Scientist: The target is a GCN5-related N-acetyltransferase from Actinomycetota.

Its sequence is: MSLLRYFLDAADGRFPPVDGEVTVLPELPGGLACSVAFTGHAVVATALPAAEVHARKPDGFGGSMAPDFLRFLAGPDGWIGVIDVTLVSRGTGGTPRLAPLTGADDHPRIRYAREMRTGVRVFGDERGLIAVAAGLAGRTELSIELHQPRQGGRGFGRSLIADALTLVPEGEPVFAAVSPGNARSLRAFLSSGFTPIGSEVLLRPAP

The starting minibinder is: MTREEKKERFLEVARKFAKEMKKLQKKFKEDDDDDDELDEELAKFMGKAMGFKFSGIGPSAIFQFNRLK

Backbone model:
């Protein structure tokens, strides 16, 4: 089963069994690896042989996210990303409610998106900016940057996300990966009907 | 610890976090606007959840809270 299939199944409420097992898949495009944790089952994408991964005795009960295991997957000099919450919803389609945004290519979030994802489209207005792209495993991804992190009296995050869902075809699964320290964005996604499905971390092993 | 014992311990912790998260989410409905105090509370909760990343218990326990009974 491909990593994309795991995510699409999760969007339909279908998850791997709670068995503590770790599924090992081939590396991602561009020499990337990842560790994905569903409740009670983990999926690891890596160029490392499955036998070497299993010899480290990870488990699907949290062990696949342990620092020493992630360092093993990335190697001594590899890059280890942030362990993010993975969330899913579906596009609503219809008339787009956000306009394309030009001039944001220097924004750190957009630079990261263009480095790690494909087909990046950038939208936004005074509420913040939105990136829609093909991300991890080719899944449709949505990321946000809310303007004015401290705002009195308004729930701009929910309205921005609702408008962003018009940019994704009706019924198409759309994913977000949100740092657990970014409570404002996390609450905005959760309040917009996104459902948490697990956690994930990207890795770039060094040769 | 046996695999079954580890699973039981994992699910016990996961259910505790799921209950706490559901309680937090009720506050989302009551406070739709910007709420620095609620966001701080959520961040503290997420910090506790991430602190259970040691072998056998980890952050994945809370991320499917809608699926735990």
């Amino acid at each position: 089963m491909s990593l994309l299939r795991y995510f699409l199944d999760a969007a339909d409420g279908r998850f791997p069994p709670v068995d503590g097992e770790v599924t090992v898949l081939p590396e991602l495009p561009g020499g990337l690896a990842c560790s994905v944790a569903f409740t009670g089952h983990a999926v690891v994408a890596t160029a490392l042989p499955a036998a070497e991964v299993h010899a480290r005795k990870p488990d699907g009960f949290g062990g696949s996210m342990a620092p020493d295991f992630l360092r093993f997957l990335a190697g001594p000099d590899g890059w280890i990303g942030v362990i993010d919450v993975t969330l899913v919803s579906r596009g609503t389609g219809g008339t787009p409610r956000l306009a394309p945004l030009t001039g944001a290519d220097d924004h750190p979030r957009i630079r990261y998106a263009r480095e790690m994802r494909t087909g990046v489209r950038v939208f936004g207005d005074e509420r913040g900016l939105i990136a829609v792209a093909a991300g991890l495993a080719g899944r449709t991804e949505l990321s946000i940057e809310l303007h004015q992190p401290r705002q009195g009296g308004r729930g701009f995050g929910r309205s921005l996300i609702a408008d962003a869902l018009t940019l994704v075809p009706e019924g198409e699964p759309v994913f977000a990966a949100v740092s657990p320290g970014n409570a404002r964005s996390l609450r905005a996604f959760l309040s917009s009907g996104f459902t948490p499905i697990g956690s994930e971390v990207l890795l770039r092993p060094a040769p | 610890m046996t695999r079954e014992e580890k699973k039981e311990r994992f699910l016990e912790v996961a259910r505790k976090f799921a209950k706490e998260m559901k309680k937090l989410q009720k506050k989302f409905k009551e406070d739709d606007d910007d709420d620095d105090e609620l966001d701080e509370e959520l961040a503290k909760f997420m910090g506790k959840a991430m602190g259970f990343k040691f072998s056998g218990i980890g952050p994945s326990a809370i991320f499917q809270f809608n699926r735990l009974k």

All structures and binding outcomes here are computed, not measured.

The first candidate is R3Y+K7L+D32S+P59V. Binder R3 and K7 hydrogen-bond to the target's V18–G20 backbone, D32 rests on target R158, and P59 grazes target I83. Any binding benefit?

Colleague: None. It's a predicted liability. Y3 keeps only the bond to target D19, L7 loses target V18, and V59 has no lasting contact. S32 bonds to target R187, but binder D34 loses its salt bridge to target R184. The lost polar links may explain the decline.

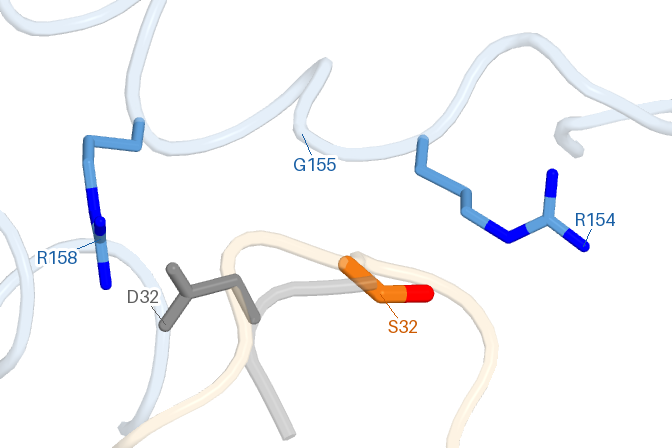
Binder D32S near target R154, G155 and R158, with the old side chain gray, the new one orange and target residues blue. The close-ups each come from a single predicted structure, whose polar contacts are dashed; a bond that most other predictions lack is treated as absent in the text.

Scientist: Binder K6 and D39 form salt bridges with target D59 and R187, while Q25 and D36 brush target L190 and R150. Should I expect K6R+Q25E+D36Y+D39S to leave binding intact, or change it?

Colleague: Expect a change, much for the worse. No reliable pose emerges, so the new contacts are unknown. Removing D39's charge is one plausible cause.

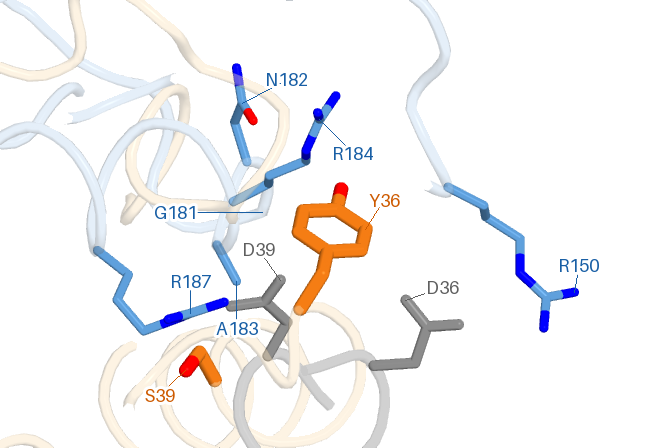
Binder D39S and D36Y, overlaid on the earlier pose, near target R150, A183, R184 and R187.

Scientist: Binder F10 lies against target T39, G40 and F61, D33 and D35 skim target R187, and Q64 hydrogen-bonds to target T39 and I197. Say what F10Y+D33S+D35S+Q64Y does to the interaction.

Colleague: It tightens the predicted interaction, and this becomes the working design. Y10 keeps the packing and adds a hydrogen bond to target G40's backbone, presumably through its hydroxyl. S33 makes a backbone hydrogen bond with target R187. The pose shifts, bringing binder M21 and Q25 onto target L190, while Y64 gives up glutamine's bonds. The gains apparently outweigh the losses, but no single replacement can take the credit.

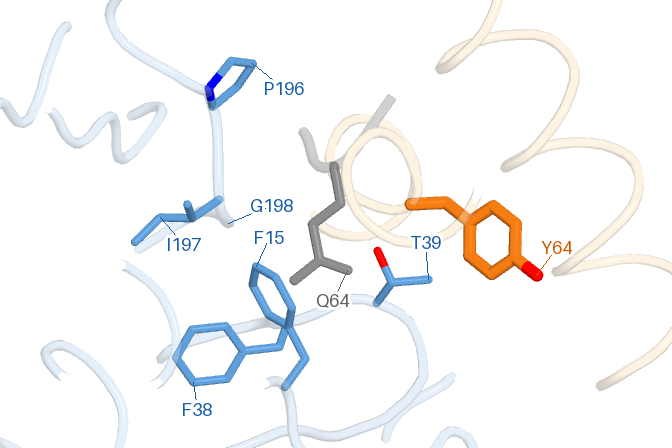
Binder Q64Y near target F15, F38, T39 and I197.

Scientist: Binder F63 sits against target V85, P196 and G198, while S55, F65 and N66 have no stable partners. Does S55F+F63G+F65L+N66Y make this a better binder?

Colleague: No, it's predicted to be about the same, so the working design stays. G63 only skims the surface, F55 grazes target G62, and Y66 settles on target T195. That new packing may offset the missing ring.

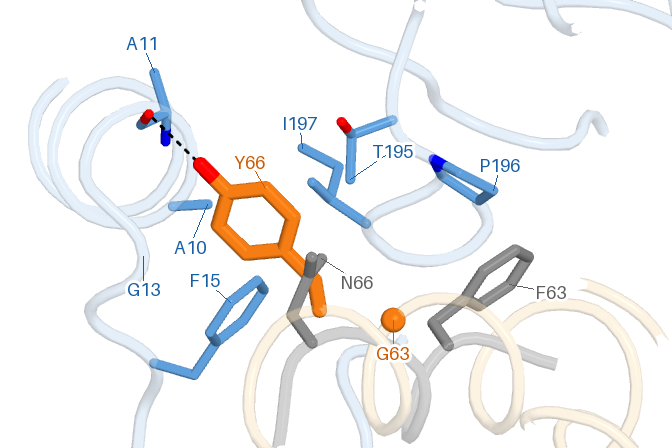
Binder F63G and N66Y near target F15, T195, P196 and I197.

Scientist: Binder S33 bonds to target R187, and S60 lightly touches target A37, F38, T39 and S199. Could you assess whether S33L+S60D makes a better or a worse binder?

Colleague: A worse binder, by prediction. L33 trades its bond for packing against target R154, and binder D34 loses its bridge to target R184. Binder D60 and R67 gain hydrogen bonds to target T39, so the disturbed loop around position 33 seems the likelier cause.

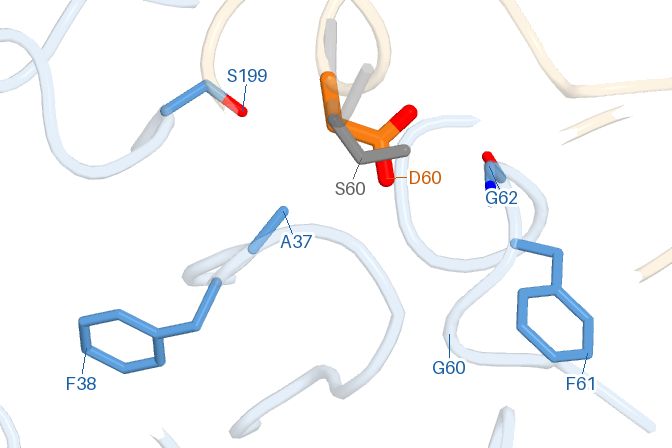
Binder S60D near target A37, F38 and S199.

Scientist: Binder F28 and L38 both lean on target R187, I57 grazes target F61 and G62, and F65 has no regular contact. Any binding benefit from F28Y+L38P+I57V+F65Y?

Colleague: None. It's a large predicted liability. Y28 keeps its partners and Y65 reaches target V18 and T39, but the pose shifts and P38 leaves R187 for target A183 and R184. Proline lacks the backbone NH that helices use, so it may distort the binder's second helix.

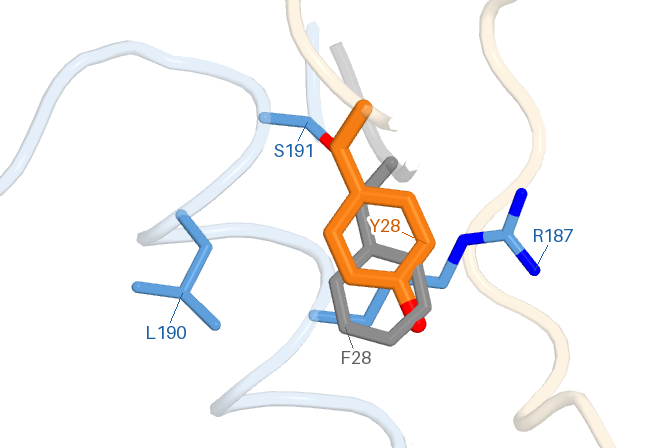
Binder F28Y near target R187, L190 and S191.

Scientist: Binder K6 pairs with target D59, Y10 covers target T39, G40 and F61, S55 is unengaged, and F63 meets target V85, P196 and G198. Should I expect K6E+Y10Q+S55G+F63L to leave binding intact, or change it?

Colleague: Change it, greatly for the worse in the prediction. E6 and Q10 retain only target F61, and L63 has no lasting contact. Glutamate probably repels target D59, while glutamine cannot supply tyrosine's broad, flat packing surface.

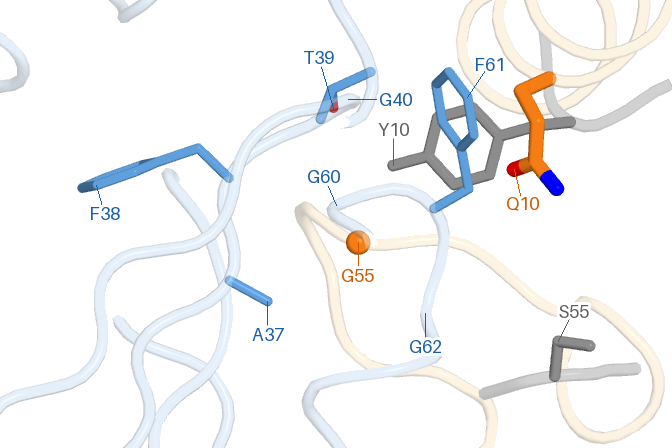
Binder Y10Q and S55G near target T39, G40, F61 and G62.

Scientist: Binder K53 has no consistent target contact, and R67 just reaches target F15. Say what K53P+R67Q does to the interaction.

Colleague: Nothing notable; the modelled interaction holds. P53 remains unengaged, and Q67 rests against target F15. These positions seem peripheral in this pose, and neither replacement is kept.

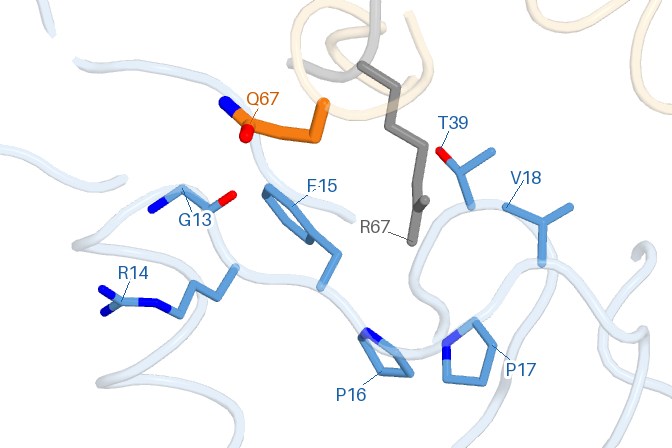
Binder R67Q near target F15, P16, V18 and T39.

Scientist: Binder L38 lies along target R187, and F63 against target V85, P196 and G198. Does L38F+F63A make this a better binder?

Colleague: No, a far worse one, as computed. F38 still meets R187, but A63 contacts only target I197, and binder Q25, K29 and D39 lose interactions with target L190, S191 and R184. Since glycine at 63 is tolerated in an earlier combination, the bulkier residue at 38 may be the bigger problem.

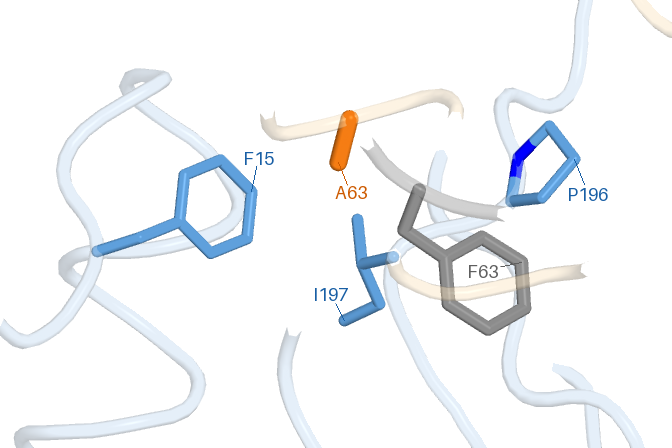
Binder F63A near target F15, P196 and I197, with the old binder overlaid on the new pose.

Scientist: Binder S60 sits loosely by target A37 and T39, and R67 by target F15. Would you assess whether S60D+R67Q gives a better or a worse binder?

Colleague: Neither; predicted binding stays comparable. Q67 packs against F15 and hydrogen-bonds to T39, while D60 makes only glancing contact. Aspartate seems tolerated here, but the working design is unchanged.

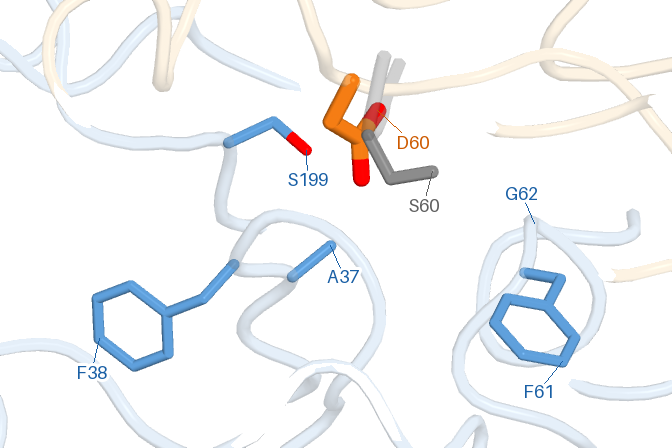
Binder S60D near target A37, F38, F61 and S199.

Scientist: Binder F28 and L38 press on target R187, D39 forms a salt bridge with it, and P59 rests on target M65 and I83. Any binding benefit from F28Y+L38D+D39N+P59F?

Colleague: None. It's a severe liability in the model. The pose shifts, and although Y28 keeps its contacts, D38 scarcely reaches R187, neutral N39 loses the bridge, and F59 only brushes target F61. Weakening both packing and charge pairing at R187 is a likely cause.

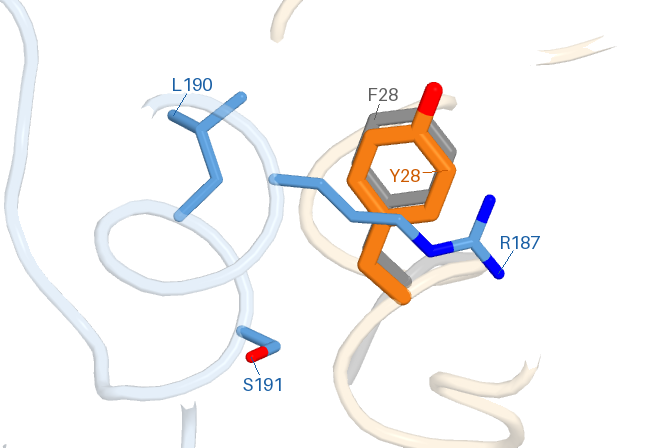
Binder F28Y beside target R187, L190 and S191.

Scientist: Binder D34 pairs with target R184, while L38, M50 and P59 contact target R187, P180 and I83, respectively. Should I expect D34E+L38D+M50L+P59A to leave binding intact, or change it?

Colleague: Expect it to change, far for the worse. E34 bridges to target R150 and R184, D38 bridges to R187, and L50 keeps P180. Yet the pose shifts, A59 loses proline's packing, and binder L42 leaves target L190. Extra salt bridges apparently cannot make up for that nonpolar fit.

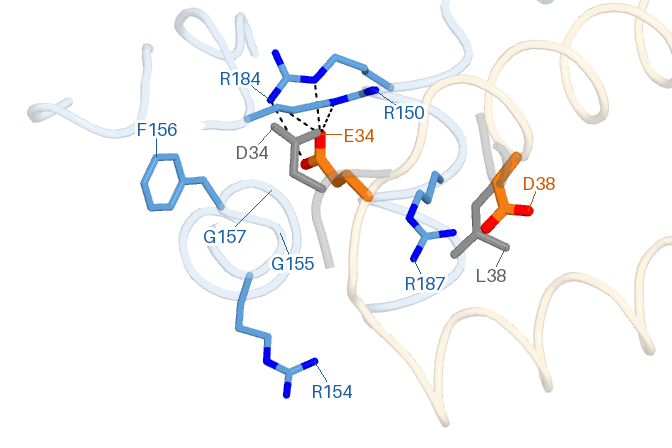
Binder D34E and L38D near target R150, G155, R184 and R187.

Scientist: Binder L38 rests on target R187, and S60 skims the target around A37. Say what L38F+S60D does to the interaction.

Colleague: It loosens the predicted interaction sharply. F38 stays on R187 and D60 hardly engages, while binder K7, Q25 and K29 lose interactions with target V18, L190 and S191. Because S60D is harmless alongside R67Q, suspicion falls on L38F, whose rigid ring may fit less well than leucine.

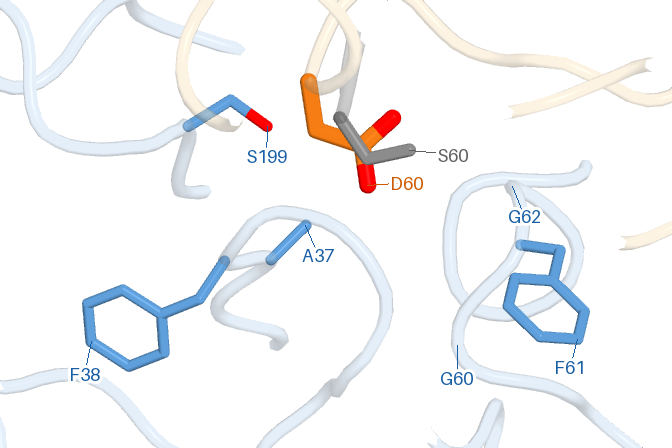
Binder S60D beside target A37, F38 and S199.

Scientist: Binder S35 grazes target R187, and F63 covers target V85, P196 and G198. Does S35F+F63E make this a better binder?

Colleague: No, a much worse one is predicted, with a pose too uncertain for reading contacts. A charge on that largely nonpolar patch could be costly, though the bulky loop replacement may also contribute.

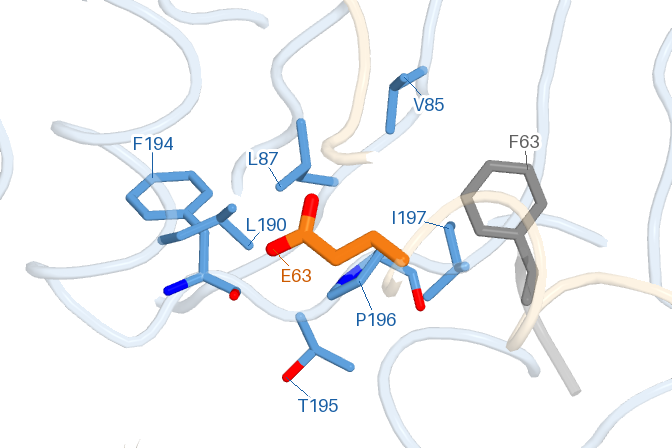
Binder F63E, overlaid on the earlier pose, near target V85, P196 and I197.

Scientist: Binder P59 lies on target M65 and I83, with S60 loosely beside target A37 and T39. Could you assess whether P59F+S60D makes a better or a worse binder?

Colleague: A better binder, by prediction, and it becomes the working design. In a shifted pose, F59 spreads over target I83, V85, P180 and S199. D60 packs against target A37, T39 and G198 and hydrogen-bonds to T39's backbone, although binder Q25 lets go of target L190. The ring probably suits this mostly hydrophobic surface. Both replacements also appear in poorer candidates, so the benefit seems to depend on context, perhaps on each other.

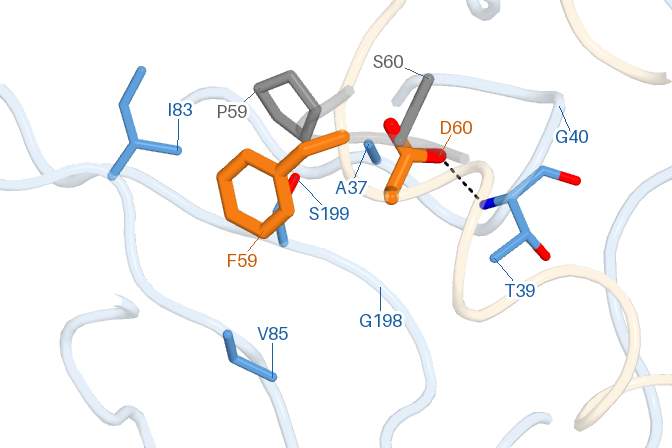
Binder P59F and S60D near target A37, T39, I83, V85 and S199.

Scientist: Which design is best overall?

Colleague: The one carrying F10Y+D33S+D35S+P59F+S60D+Q64Y. It is predicted to bind far better than the start, with a confidently modelled interface.

Its sequence is: MTREEKKERYLEVARKFAKEMKKLQKKFKEDDSDSDELDEELAKFMGKAMGFKFSGIGFDAIFYFNRLK

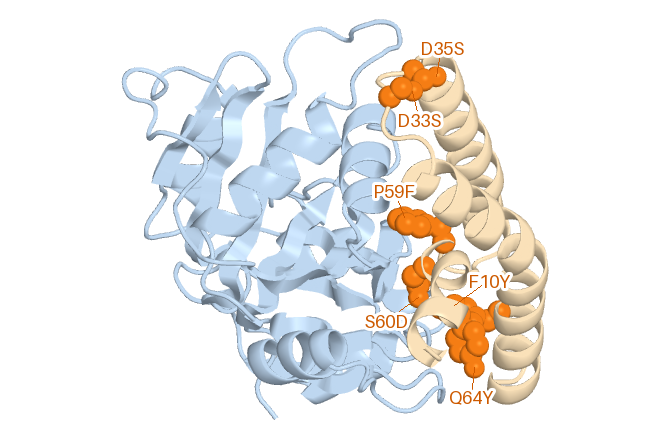
The final complex, with the target pale blue, the binder pale orange and side chains that differ from the start as orange spheres.

Scientist: What does this target want from a binder?

Colleague: The replacements come in groups, so each preference is an inference. In the binder's first helix, the predictions favor basic R3, K6 and K7 facing the target's V18–E21 loop and D59, with Y10 packing on target F61 and bonding to G40.

Around target R184, R187 and L190, they favor nonpolar binder F28, L38 and L42, acidic D34 and D39, and small serines at 33 and 35. In the third helix, they favor aromatic F59 and F63 over the hydrophobic patch around target V85, with binder D60 bonding to target T39.

They argue against reversing the charge at binder position 6, neutralising 39, or putting a charge at 63. Above all, they favor keeping leucine at 38: every candidate with proline, phenylalanine or aspartate there is predicted to bind far worse.